# Mutating a minibinder against a bacterial Ryr domain protein

The starting design is a 94-residue minibinder modelled against a bacterial ryanodine receptor Ryr domain-containing protein, possibly a single domain of it.

Target: MPKPIETANIQLPDELLELTEKLAENSHDHWAKLRMEQGWTWGEERNDSKKTHPDLVPYQDLPESEKDYDRRTAMETLKAILALRYTINKKSINLPSQA

Starting design: HEVWSIPAEDGSTRVAHNLARAFVEQAVAEAEEATSPDELEGIFQFAQGQTRNLIFIAEEAIPPEDIAAAEAILERLERGEDSLEEILEDIRAQ

A model of the two together, with the target as the first chain:
């Protein structure tokens, strides 16, 4: 059973940093789609009773601070995968062997 | 067209499942220190985000049954009807 994942000392290679933007956009879009399917709409403030949320906009229209939250979550995901001793490679070029 | 892969050191066909399990284990550990409902909600959201990111990375390169297992975990996290411990217990029984 693994211990809680420690990522503080993991440095992402530049190749994986470019992936973080794609991950951030996808994660936001997935979240927004799910919320809208549940009846949520855009509103200036989050209101659970009215089901409104200010982030129910396209990713490109998010404030940079909100994009940075999604980017940070994406970076932490990549770091966690590496910290658990997996590798992340492009399929067509780098299907790594252990050896 | 570029796709990503997460190869297993030992040839495992449960890479996505094992990673999603680890994310839930992390969430359980963090939830033990949570002091408010808002903090617990943030822990759920973070685990959801990590699992969504994992599925996006692995979707085309990892066996479909492995991706489906990770997707089932995400659905339970998003539904919010189960505790993190209940989700983890079921994962460990697999």
């Amino acid at each position: 059973m693994p211990k809680p994942i420690e990522t503080a000392n993991i440095q992402l290679p530049d190749e994986l940093l470019e992936l973080t933007e794609k991950l951030a956009e996808n994660s936001h879009d997935h979240w927004a789609k799910l919320r809208m399917e549940q009846g949520w709409t855009w509103g200036e403030e989050r209101n659970d009773s009215k089901k409104t949320h200010p982030d129910l906009v396209p990713y490109q229209d998010l404030p940079e601070s909100e994009k940075d939250y999604d980017r940070r979550t994406a970076m932490e995901t990549l770091k966690a995968i590496l910290a658990l001793r997996y590798t992340i490679n492009k399929k067509s070029i780098n299907l790594p062997s252990q050896a | 067209h570029e796709v990503w892969s997460i190869p297993a050191e030992d040839g495992s066909t449960r890479v996505a499942h094992n990673l999603a399990r680890a994310f839930v284990e992390q969430a359980v550990a963090e939830a033990e220190e949570a002091t408010s409902p808002d903090e617990l909600e943030g822990i759920f959201q973070f685990a959801q985000g990590q699992t969504r990111n994992l599925i996006f990375i692995a979707e085309e390169a990892i066996p479909p049954e492995d991706i489906a297992a990770a997707e089932a975990i995400l659905e339970r996290l998003e539904r919010g009807e189960d505790s993190l411990e209940e989700i983890l217990e079921d994962i460990r029984a697999q």

The binder's first strand pairs with target Asn89 and Lys91, laying binder Trp4 against target Leu16, Leu19 and Ile88. Helix 1 covers target Ile81, Tyr86 and the N-terminal loop. Helix 2 crosses the target helices around Leu23 and Thr77, and helix 3 reaches target His30. All structures and binding changes here are computed, not measured.

Each trial mutates the parent, the best binder so far.

## Trial 1: E41R, L74I

Glu41 in helix 2 forms a salt bridge with target Arg46; Leu74 in helix 3 grazes target His30. The variant is predicted to bind worse than the parent. Neither new residue holds a contact, and Arg41 probably replaces attraction with repulsion.

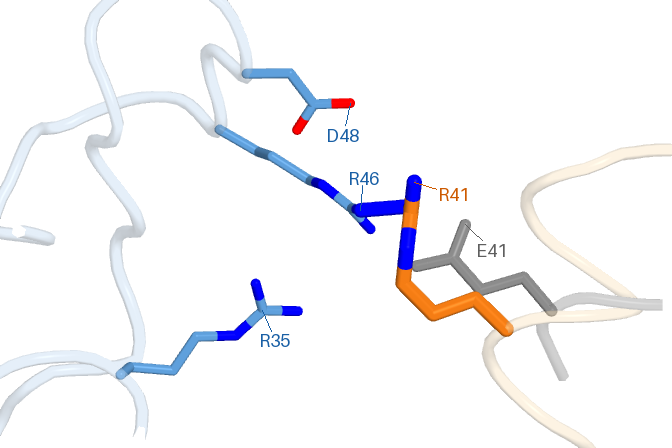
E41R near target Arg35, Arg46 and Asp48, with the old side chain gray, the new one orange and target residues blue. Only one of the repeated predictions is pictured each time, with dashes for its possible hydrogen bonds; the discussion ignores those that don't recur across predictions.

## Trial 2: S5K, F23W

Strand residue Ser5 hydrogen-bonds to target Asn89; Phe23 in helix 1 rests on target Ile5 and Thr77. Modelled association is strongly disfavored relative to the parent. Lys5 keeps the backbone pairing but lacks serine's side-chain bond, and Trp23 trades target Ile5 for Ala80. The larger ring may fit poorly.

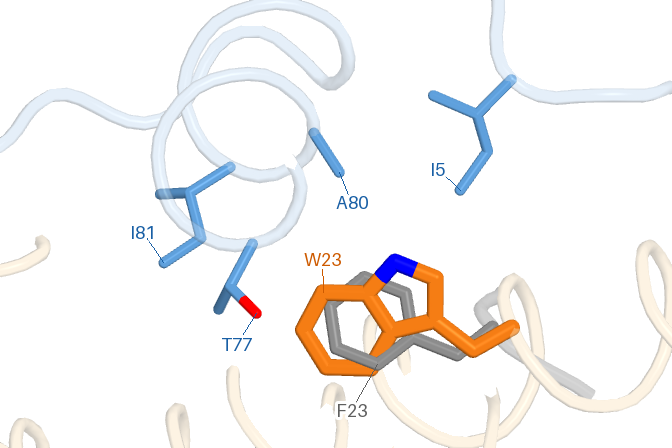
F23W with target Ile5, Thr77, Ala80 and Ile81.

## Trial 3: E30L, G42A

Neither Glu30 in helix 1 nor Gly42 in helix 2 has a lasting target contact. The pair is predicted to enhance affinity and is carried forward. Leu30 meets target Pro4, and binder Gln26 gains a hydrogen bond to the backbone of target Ile5. Leucine plausibly suits the nonpolar proline ring, while alanine may steady its helix.

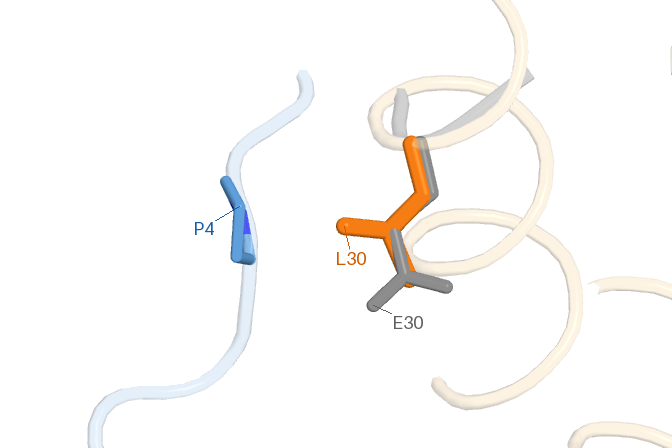
E30L beside target Pro4.

## Trial 4: E2D, L30D, I57Q

Strand residue Glu2 pairs with target Lys90, Leu30 touches target Pro4, and Ile57 in helix 2 meets target Leu23. In the model, these mutations seem to hurt binding badly. No reliable bound arrangement emerges, so the new contacts are unknown. Making two hydrophobic contacts polar is a possible cause.

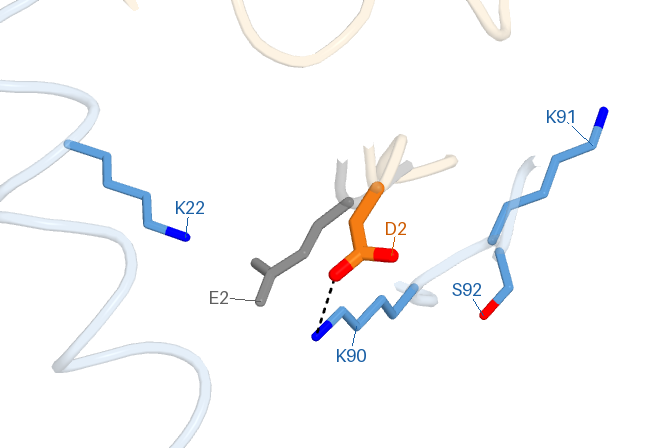
E2D with target Lys22, Lys90, Lys91 and Ser92.

## Trial 5: S5Q, Q26M

Ser5 pairs with target Asn89; Gln26 in helix 1 holds target Pro4 and Ile5. The prediction is a much worse binder. Gln5 stays paired, while Met26 touches only target Ile5. Methionine cannot replace the amide's hydrogen bond, which may loosen the target loop.

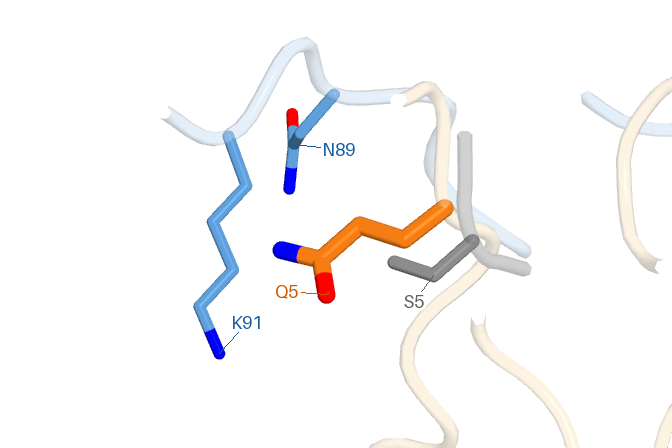
S5Q beside target Asn89 and Lys91.

## Trial 6: F44W, T51L, I62A

Phe44 and Thr51 in helix 2 and loop residue Ile62 make no consistent target contact. The variant is predicted to bind better and becomes the parent. The replacements also stay off the target, but binder His1, Phe23 and Asn53 gain target Ile93, Ala80 and Ala74, respectively. The benefit may be indirect, through the binder's own packing.

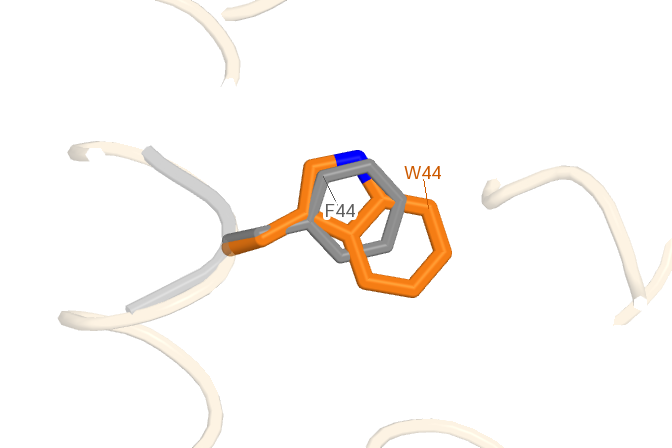
F44W, with no target residue near enough to draw.

## Trial 7: Q26R, I57F

Gln26 hydrogen-bonds to target Ile5, and Ile57 leans on target Leu23. Computed association is disfavored relative to the parent. Phe57 instead reaches target Leu16, Leu19, Leu78 and Ile88, but Arg26 lacks the hydrogen bond and binder Leu30 leaves target Pro4. A weaker hold on the loop may outweigh the added packing.

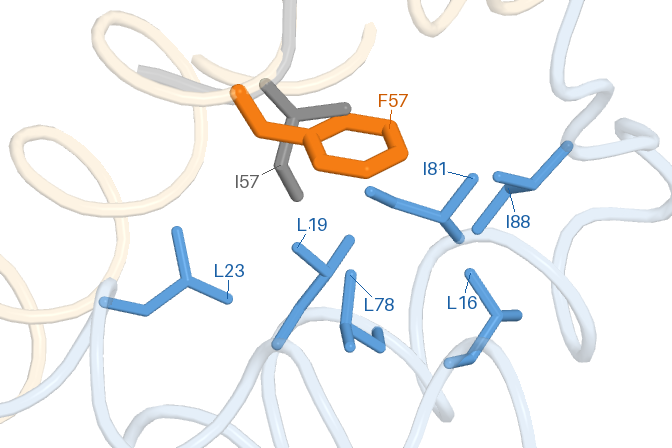
I57F among target Leu16, Leu19, Leu23, Leu78, Ile81 and Ile88.

## Trial 8: F23A, Q26R, E41N

Phe23 touches target Ile5, Thr77 and Ala80, Gln26 holds the target's N-terminal loop, and Glu41 pairs with target Arg46. The set is predicted to reduce affinity. Ala23 and Asn41 lose contact, while Arg26 turns to target Glu76, forming a salt bridge that apparently cannot compensate.

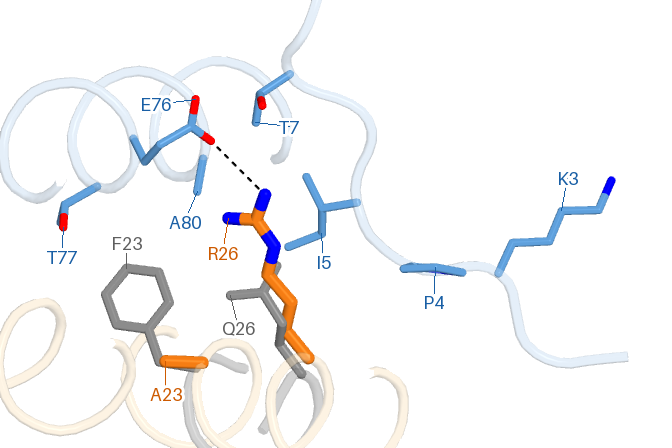
Q26R and F23A with target Pro4, Ile5, Glu76, Thr77 and Ala80.

## Trial 9: Q45L, Q50H, N53M

Along helix 2, Gln45 skims target Tyr69, while Gln50 touches target Thr77 and Asn53 hydrogen-bonds to it. Modelled binding seems to suffer greatly. Met53 packs more widely without that bond, His50 bonds to the threonine instead, and binder Gln26 loses its bond to target Ile5. Position 53 may need a compact polar group.

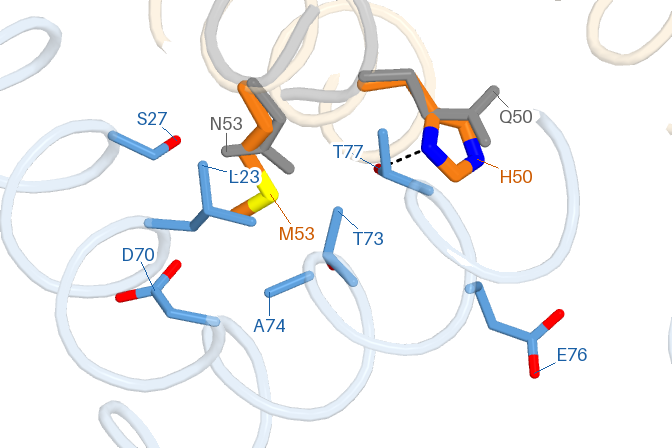
N53M and Q50H with target Leu23, Ser27, Thr73, Glu76 and Thr77.

## Trial 10: L19H, Q45F

Binder Leu19 in helix 1 lies on target Ile81 and Tyr86; Gln45 just reaches target Tyr69. The change is computed as probably neutral, so the parent stays. His19 keeps both partners, and Phe45 settles against target Trp31 and Tyr69. The added aromatic contact brings no evident net gain.

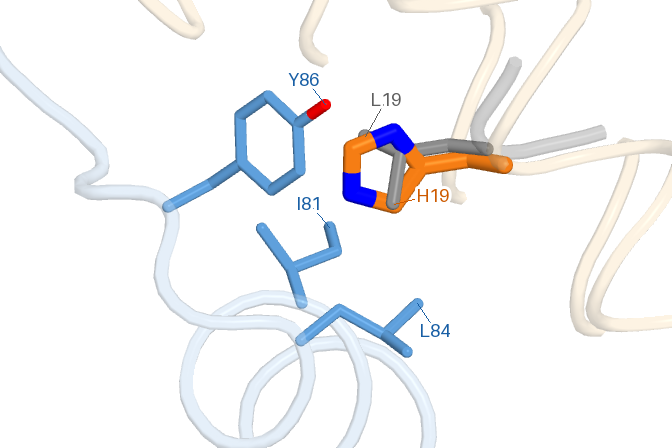
L19H with target Ile81, Leu84 and Tyr86.

## Trial 11: A22V, A61D

Ala22 in helix 1 brushes target Ile5 and Leu84, as Ala61 in helix 2 does target Lys91. The variant is predicted to bind about as well as the parent, which is retained. Val22 makes fuller contact and Asp61 forms a salt bridge with the lysine. The cost of shedding water may offset the charge pairing.

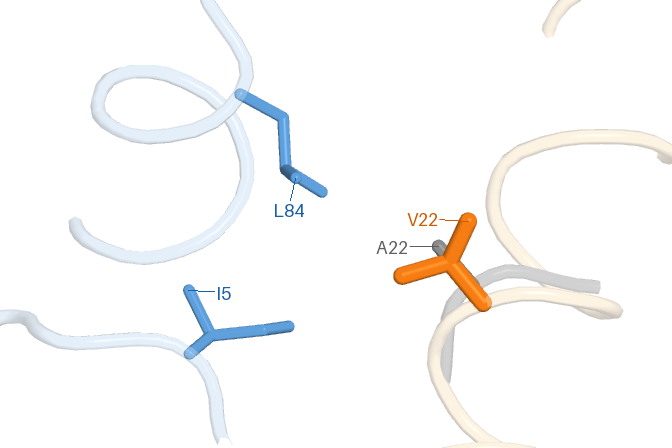
A22V beside target Ile5 and Leu84.

## Trial 12: I6S, F23Q

Loop residue Ile6 sits on target Ile81 and Tyr86; Phe23 spans target Ile5, Thr77 and Ala80. Predicted association is heavily disfavored. Ser6 bonds to the backbone of target Thr87, Gln23 makes only glancing contact, and binder Gln26 releases target Ile5. Lost hydrophobic packing is the likely cost.

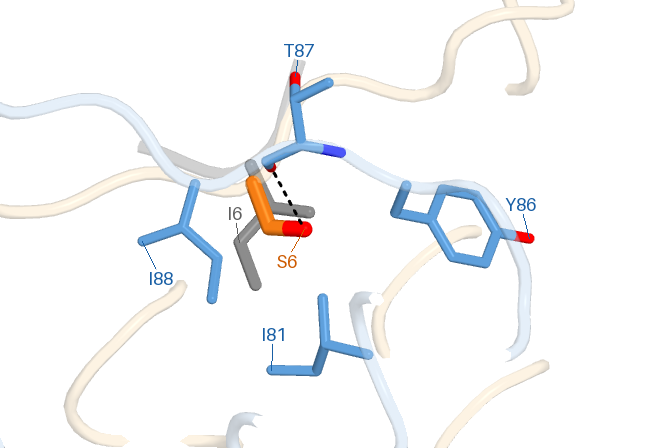
I6S with target Ile81, Tyr86, Thr87 and Ile88.

## Trial 13: E41I, F46V, L88A

Glu41 pairs with target Arg46, Phe46 in helix 2 covers target Thr73 and Glu76, and Leu88 in helix 4 grazes target Pro2. The computed effect is reduced affinity. None of the replacements maintains contact, suggesting that the salt bridge, the ring or both matter.

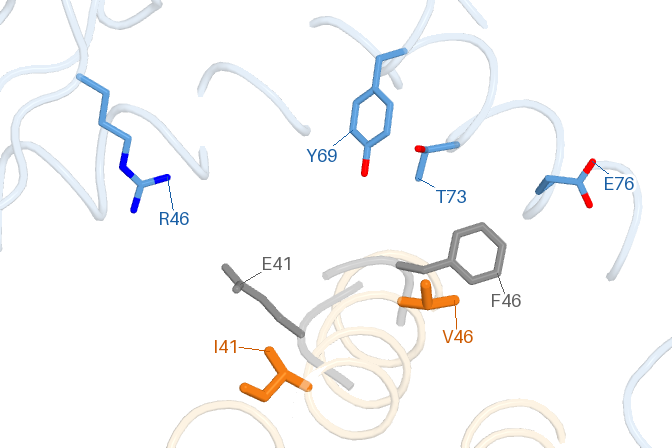
F46V and E41I with target Arg46, Tyr69, Thr73 and Glu76.

## Trial 14: S5W, Q26V, F46K

Ser5 and Gln26 hydrogen-bond to the target backbone at Asn89 and Ile5; Phe46 covers target Thr73 and Glu76. The combination seems to hurt predicted binding. Trp5 lies along the target strand and Lys46 forms a salt bridge with target Glu76. Both original side-chain hydrogen bonds disappear, however, which may cost more.

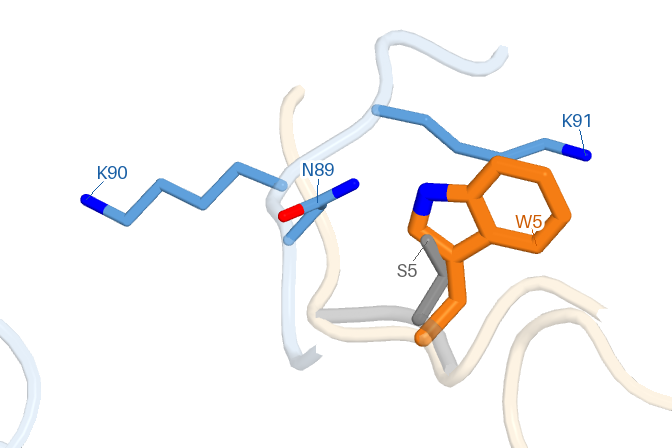
S5W beside target Asn89, Lys90 and Lys91.

## Trial 15: E2Q, F56Y

Glu2 forms a salt bridge with target Lys90; Phe56 in helix 2 contacts target Lys22, Leu23 and Asn26. The expected effect on binding is roughly neutral, and the parent stays. Gln2 still touches the lysine, and Tyr56 adds target Leu19. The salt bridge may be dispensable, or its loss offset by the tyrosine.

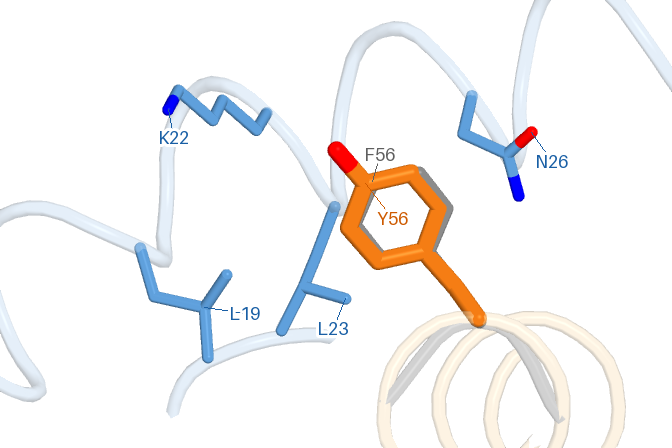
F56Y with target Leu19, Lys22, Leu23 and Asn26.

## Trial 16: R52K, E78Q

Arg52 in helix 2 lies against target Ser27, His30 and Trp31; Glu78 in helix 3 hydrogen-bonds to target His30 and touches target Leu34. The variant is predicted to bind far worse. Lys52 scarcely reaches the target, Gln78 disengages, and binder Glu41 loses its salt bridge. Arginine's flat end group, glutamate's charge or both may organize this patch.

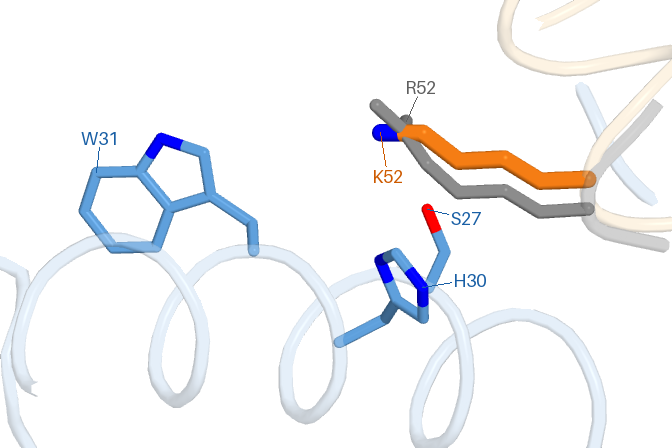
R52K with target Ser27, His30 and Trp31.

## The best design

The trial 6 design, carrying E30L, G42A, F44W, T51L and I62A, is the overall best. Its interface is confidently modelled, and its predicted binding is far better than the starting design's.

Final design: HEVWSIPAEDGSTRVAHNLARAFVEQAVALAEEATSPDELEAIWQFAQGQLRNLIFIAEEAAPPEDIAAAEAILERLERGEDSLEEILEDIRAQ

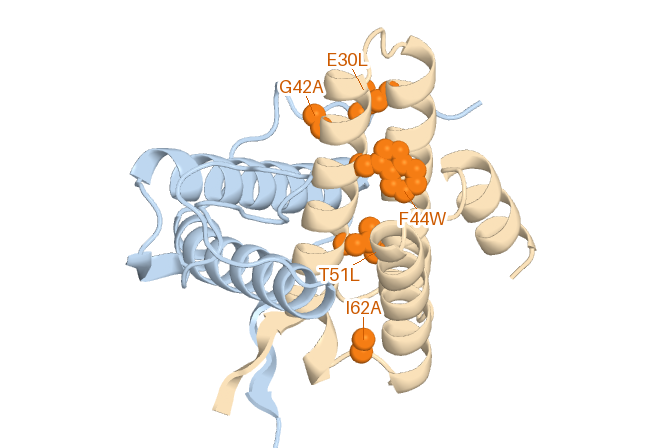
The final complex, with the target pale blue, the binder pale orange and mutated side chains as orange spheres.

## What this target wants

Mutations always come in groups here, so preferences at single positions are inferences. The predictions favor a paired binder strand bearing Trp4 (never varied) and a small Ser5, with hydrophobic side chains at binder positions 6, 23, 30, 46 and 57. They also favor specific polar partners: Gln26 for the backbone of target Ile5, Asn53 for target Thr77, Glu41 for target Arg46, and Arg52 and Glu78 around target His30.

Both predicted gains leave these residues in place and change positions with no steady target contact beforehand. The predictions disfavor shrinking the hydrophobic anchors or making them polar, enlarging Phe23, and trading established hydrogen bonds for extra packing or new salt bridges.